Biochemist: A histidine in the N-terminal loop, flanked by acidic residues, marks this site on an archaeal TusA family sulfurtransferase. Our binder is a nanobody, numbered sequentially along its chain.

The target is: MKEHNDELDCSGMNCPLPILKTKMKIDTMDNGDVLRVIATDPGACNDMPAWTSRVGHELVESCEEGDKFVFYIRKGE

The starting nanobody is: QLQLVESGGGLVQAGGSMRLSCAASRNDDIISMGWHRQAPGKQRELVAKIFRLYTRYADSVKGRFTISRDNTKNTVYLQMNSLKVEDTAVYYCAAHERNGVPGYWGQGTQVTVSS

Predicted starting complex, target first:
């Protein structure tokens, strides 16, 4: 498990909810914080990297843990 | 509803030490907790935070401040050593629940460092 400062479980959510929830959560965080996001919708594997890149966050790592997809996102400015 | 109560603030001479405490009203296993501060005329800034075993500190306090957590008491502590006049501020306890979007803030405790 990589270092993180907060966590968001989007299990059972379908596109676009994981992205919307991630945005809302990151907006509450401090710049440079790392959020661990858990998702089960395979669409998040494409959507999360695209969204983070577009809005200026850093996708530090993405991995699979069992039947779940996990993303570590560092809040940018 | 999560409530946060700070204690331990006050007046201290530069070079001194002070410990802040923040008690949470619930025993939730996954809460990110920490401290922010706001000096007069400045924006609120992160001081330190803790989630699980991971800690983060503002550069201006690294090596002087230590955050710790006692999950059996739902309490987070900020040990402040080698205090400087620049550390003078209202210190706020903050917490975020796992999956929670709005954070929770304490009412703040004044820390005043005199030269």

Structural biologist: Every structure and binding outcome here is computed, not measured.

Biochemist: In the binder's CDR3, Val101 rests against target Met24. What's the verdict on V101F?

Structural biologist: Very favourable: predicted binding improves greatly, and this becomes the reference, on which further substitutions are made. Phe101 reaches target Lys21, Met24 and Lys25, so its ring probably covers helix surface that valine cannot.

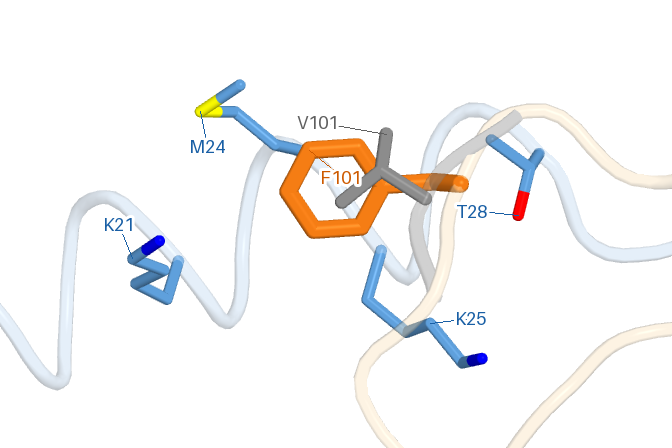
V101F, with the old side chain gray, the new one orange, and target Lys21, Met24, Lys25 and Thr28 blue. Only one of the repeated predictions is pictured each time, with dashes for its possible hydrogen bonds; a bond that most other predictions lack is treated as absent in the text.

Biochemist: Arg56 in CDR2 touches target Gly32, hydrogen-bonds to the Asn31 backbone and salt-bridges Asp33. Does R56K strengthen or weaken the complex?

Structural biologist: Weakens it severely in the prediction, leaving no reliable pose. Lysine keeps the charge, so arginine's reach and forked hydrogen-bonding group probably matter.

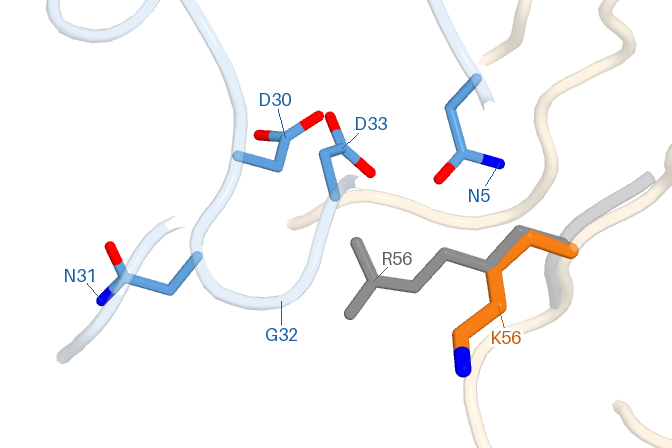
R56K overlaid on the reference pose, near target Asn31, Gly32 and Asp33.

Biochemist: CDR2's Arg52 touches target Met1, hydrogen-bonds to His4 and pairs with Glu7, close to the like-charged Arg36. Any binding penalty from R52S?

Structural biologist: Yes, a large predicted one, with no convincing placement. Serine presumably gives up more in those contacts than it gains from relieving repulsion.

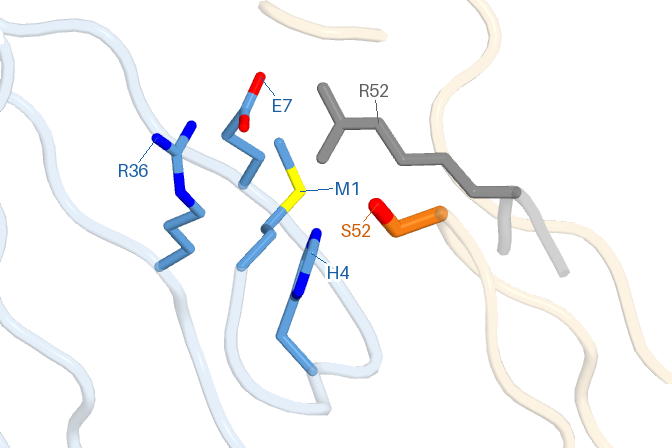
R52S on the reference pose, near target Met1, His4, Glu7 and Arg36.

Biochemist: Ser32 in CDR1 hydrogen-bonds to the target's Asn5 backbone. What's the verdict on S32N?

Structural biologist: Neutral. Modelled binding is about unchanged, so serine stays. Asparagine keeps that bond and adds one to target Asp6, but binder His36 loses its bond to target Asp30, perhaps offsetting the gain.

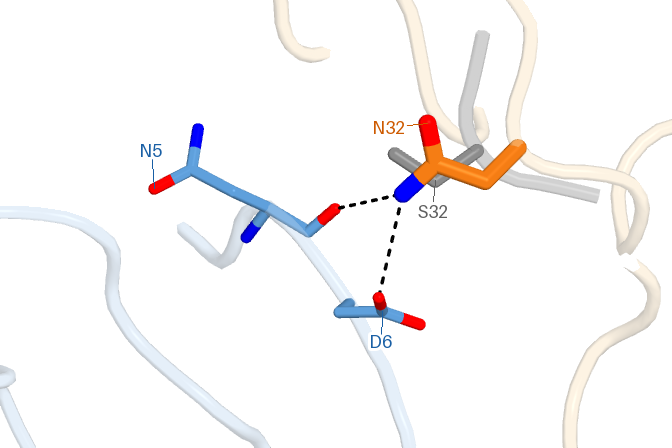
S32N beside target Asn5 and Asp6.

Biochemist: Its neighbour Ile31 has no consistent target contact. Does I31N strengthen or weaken the complex?

Structural biologist: Strengthens it, as computed, and it joins the reference. The asparagine hydrogen-bonds to target Asp6 and the Glu7 backbone. A polar amide seems to suit this strand, although binder Ser32 loses its bond to target Asn5, and binder Arg98 its salt bridge to Glu7.

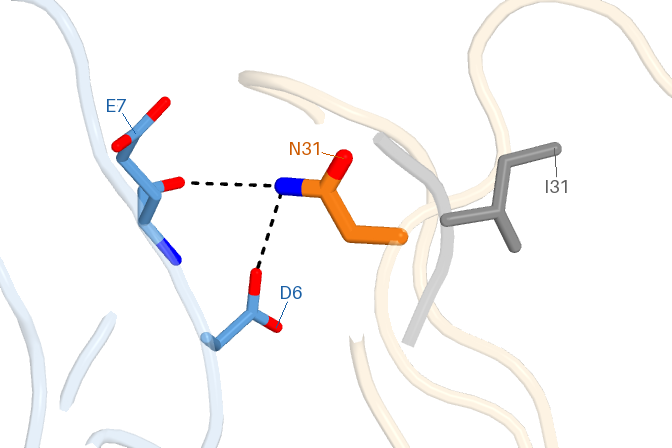
I31N beside target Asp6 and Glu7.

Biochemist: CDR2's Tyr54 lies along target Lys2, Glu3 and His4 and hydrogen-bonds to the Met1 backbone. Any penalty from Y54V?

Structural biologist: Yes, predicted binding drops. Valine touches only Glu3, apparently too short to span the loop, and has no hydroxyl to offer.

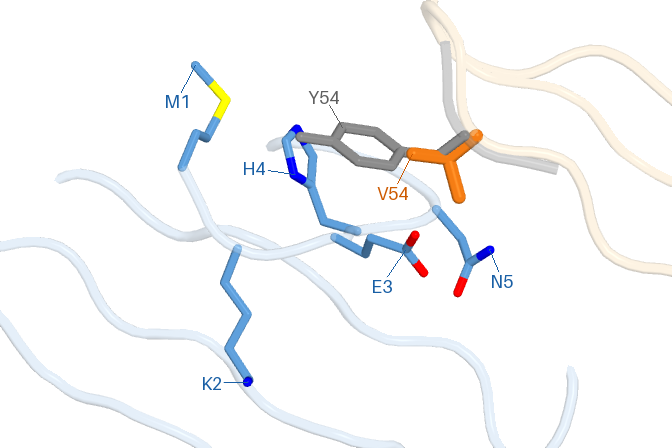
Y54V beside target Met1 through Asn5.

Biochemist: His96 in CDR3 hydrogen-bonds to both the side chain and backbone of target Thr28. What's the verdict on H96I?

Structural biologist: Unfavourable, with far weaker predicted binding and no dependable pose. Isoleucine's side chain cannot hydrogen-bond, which likely explains it.

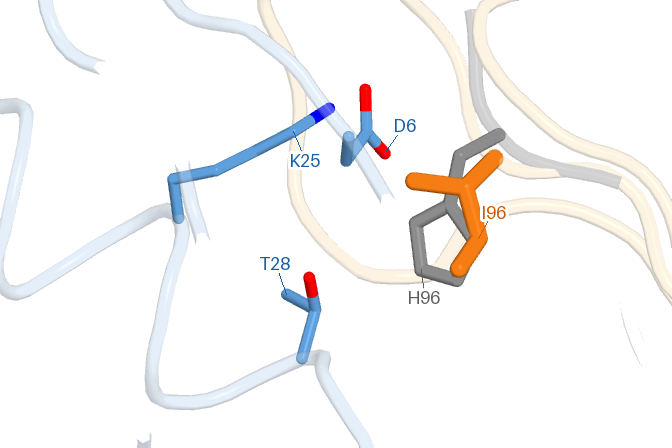
H96I on the reference pose, near target Asp6, Lys25 and Thr28.

Biochemist: Binder Ser32 now only grazes target Asn5 and Asp6. Does S32Y strengthen or weaken the complex?

Structural biologist: Weakens it sharply in the model, and no clear docking emerges. There may be too little room for a ring.

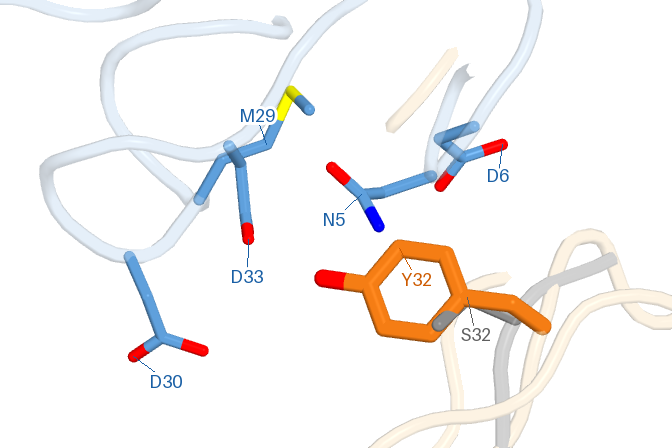
S32Y on the reference pose, near target Asn5, Asp6, Asp30 and Asp33.

Biochemist: Binder Asn31 bonds to target Asp6 and the Glu7 backbone. Any penalty from N31H?

Structural biologist: Yes, a heavy computed penalty, without a trustworthy pose. Histidine is polar too, but its ring probably misplaces the hydrogen-bonding atoms.

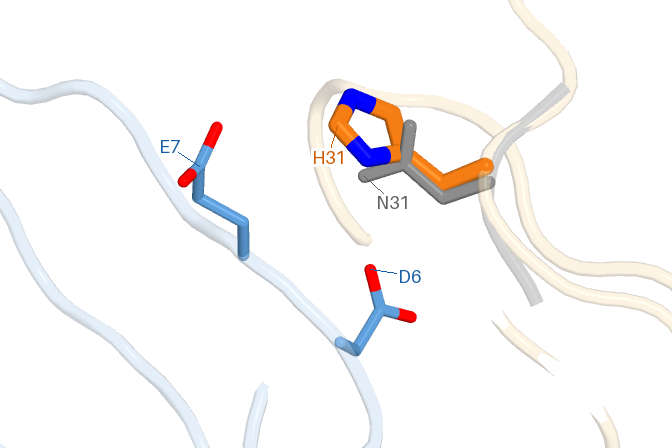
N31H on the reference pose, near target Asp6 and Glu7.

Biochemist: Gly103 in CDR3 makes no lasting target contact. What's the verdict on G103A?

Structural biologist: Favourable: predicted binding improves, and the reference takes it on. Alanine merely brushes target Thr28, so contacts don't explain the gain. It might stiffen the loop.

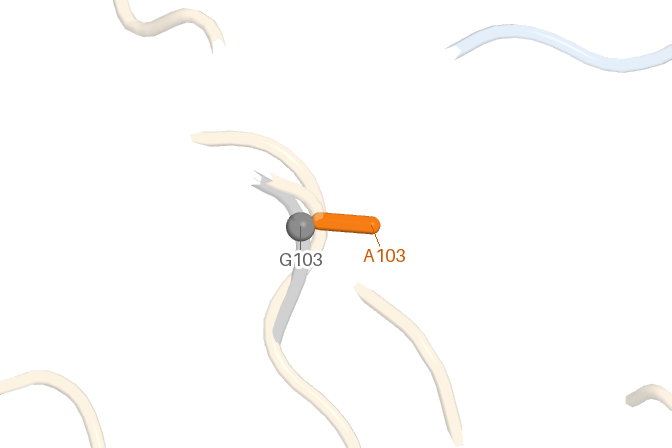
G103A, with no target residue close enough to draw.

Biochemist: CDR2's Lys49 touches target Asn5 and salt-bridges Asp30 and Asp33. Does K49S strengthen or weaken the complex?

Structural biologist: Weakens it greatly, by prediction, with no settled arrangement. Serine likely leaves that acidic loop short of a positive partner.

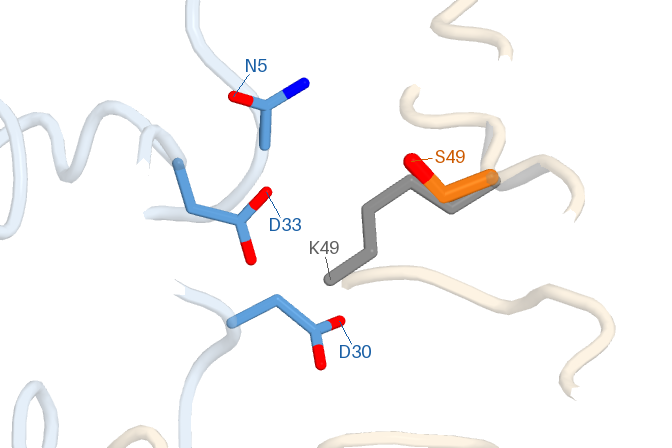
K49S on the reference pose, near target Asn5, Asp30 and Asp33.

Biochemist: Binder Ser32 still just skims target Asn5 and Asp6. Any penalty from S32R?

Structural biologist: Yes, a large one is predicted, and the pose is uncertain. Despite the acidic neighbourhood, arginine fares like tyrosine, suggesting a size limit.

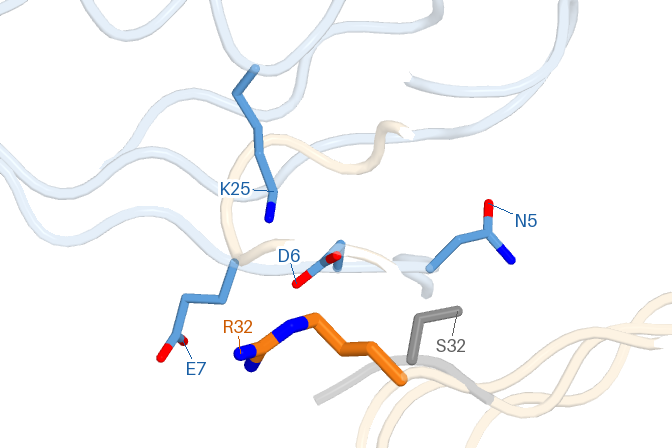
S32R on the reference pose, near target Asn5, Asp6, Glu7 and Lys25.

Biochemist: This round returns to binder Arg52, against target Met1, His4 and Glu7. What's the verdict on R52P?

Structural biologist: Unfavourable, with much weaker expected binding and no credible pose. Proline cannot form the salt bridge and may also distort CDR2.

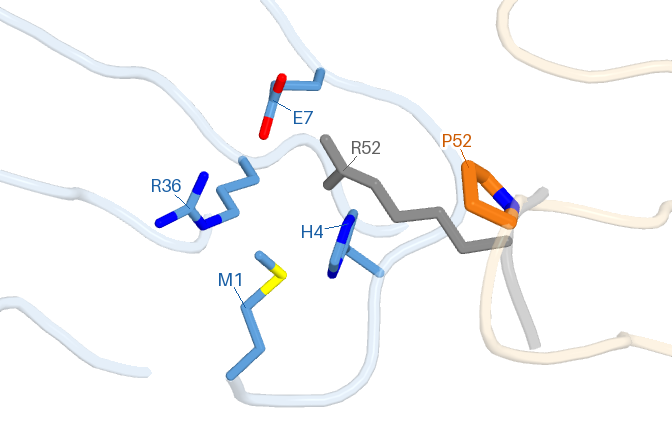
R52P on the reference pose, near target Met1, His4 and Glu7.

Biochemist: With those same contacts at stake, does R52Y strengthen or weaken the complex?

Structural biologist: Weakens it drastically in the model, again with no firm placement. Bulk and a hydroxyl seem no substitute for a positive charge reaching target Glu7.

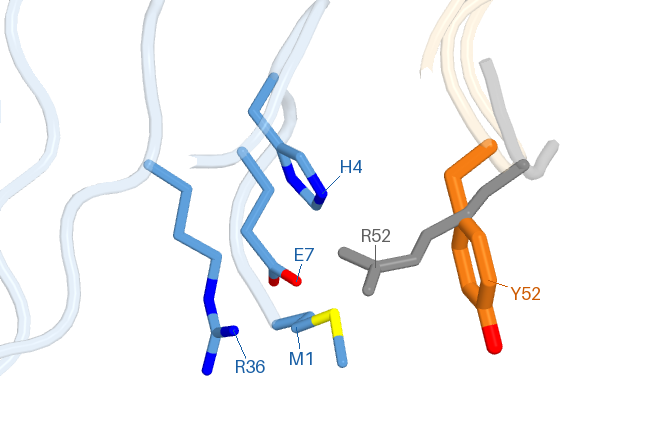
R52Y on the reference pose, near target Met1, His4 and Glu7.

Biochemist: Binder Phe101 covers target Lys21, Met24 and Lys25, and its backbone bonds to Thr28. Any penalty from F101W?

Structural biologist: Essentially none predicted, and no bonus either, so phenylalanine stays. Tryptophan trades packing against Lys21 for Thr28 and keeps the rest, apparently an even exchange.

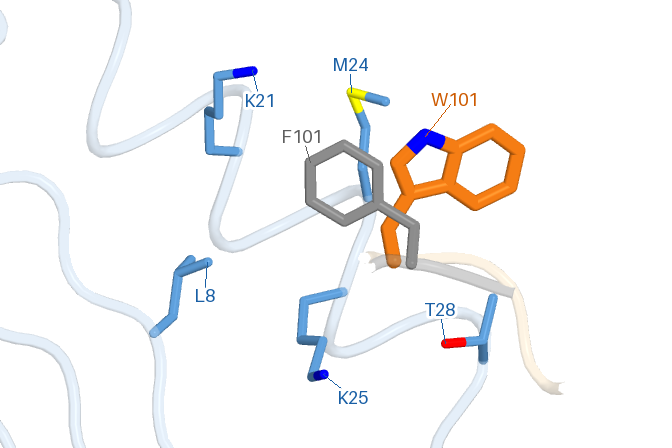
F101W beside target Lys21, Met24, Lys25 and Thr28.

Biochemist: Binder Arg56 still engages target Asn31, Gly32 and Asp33. What's the verdict on R56T?

Structural biologist: Unfavourable: computed binding is far weaker, with no reliable docking. Threonine lacks both charge and reach, which, taken with the lysine result, suggests a specific need for arginine.

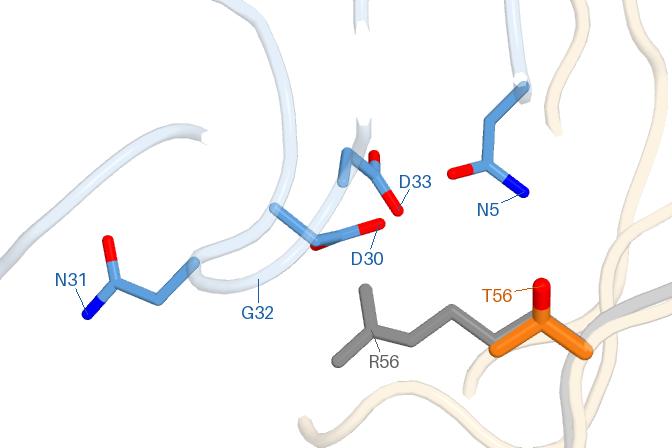
R56T on the reference pose, near target Asn31, Gly32 and Asp33.

Biochemist: Which design ranks highest overall?

Structural biologist: V101F+I31N+G103A, predicted to bind far better than the start, with a confidently modelled interface. Its sequence is: QLQLVESGGGLVQAGGSMRLSCAASRNDDINSMGWHRQAPGKQRELVAKIFRLYTRYADSVKGRFTISRDNTKNTVYLQMNSLKVEDTAVYYCAAHERNGFPAYWGQGTQVTVSS

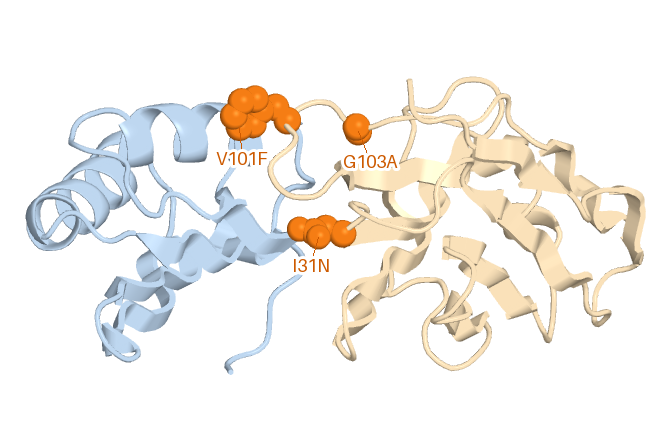
The whole final complex, target pale blue and binder pale orange, with the V101F+I31N+G103A side chains as orange spheres.

Biochemist: So what does this target want from a binder?

Structural biologist: The predictions favour positive CDR2 residues facing its acids: Lys49 at target Asp30 and Asp33, Arg56 at Asp33, and Arg52 at Glu7. They favour aromatic cover from binder Tyr54 on the N-terminal loop, and phenylalanine or tryptophan at 101 on the helix. Hydrogen bonds come from binder Asn31 to the strand and His96 to target Thr28, while alanine is preferred to glycine at 103. Binder Phe51 also lies across target His4 through Glu7, though no round tests it.

The predictions argue against bulk at binder position 32, valine at 54, isoleucine at 96, and removing those CDR2 charges. Even plausible swaps, lysine at 56 or histidine at 31, carry large predicted costs, so shape appears to matter alongside charge and polarity.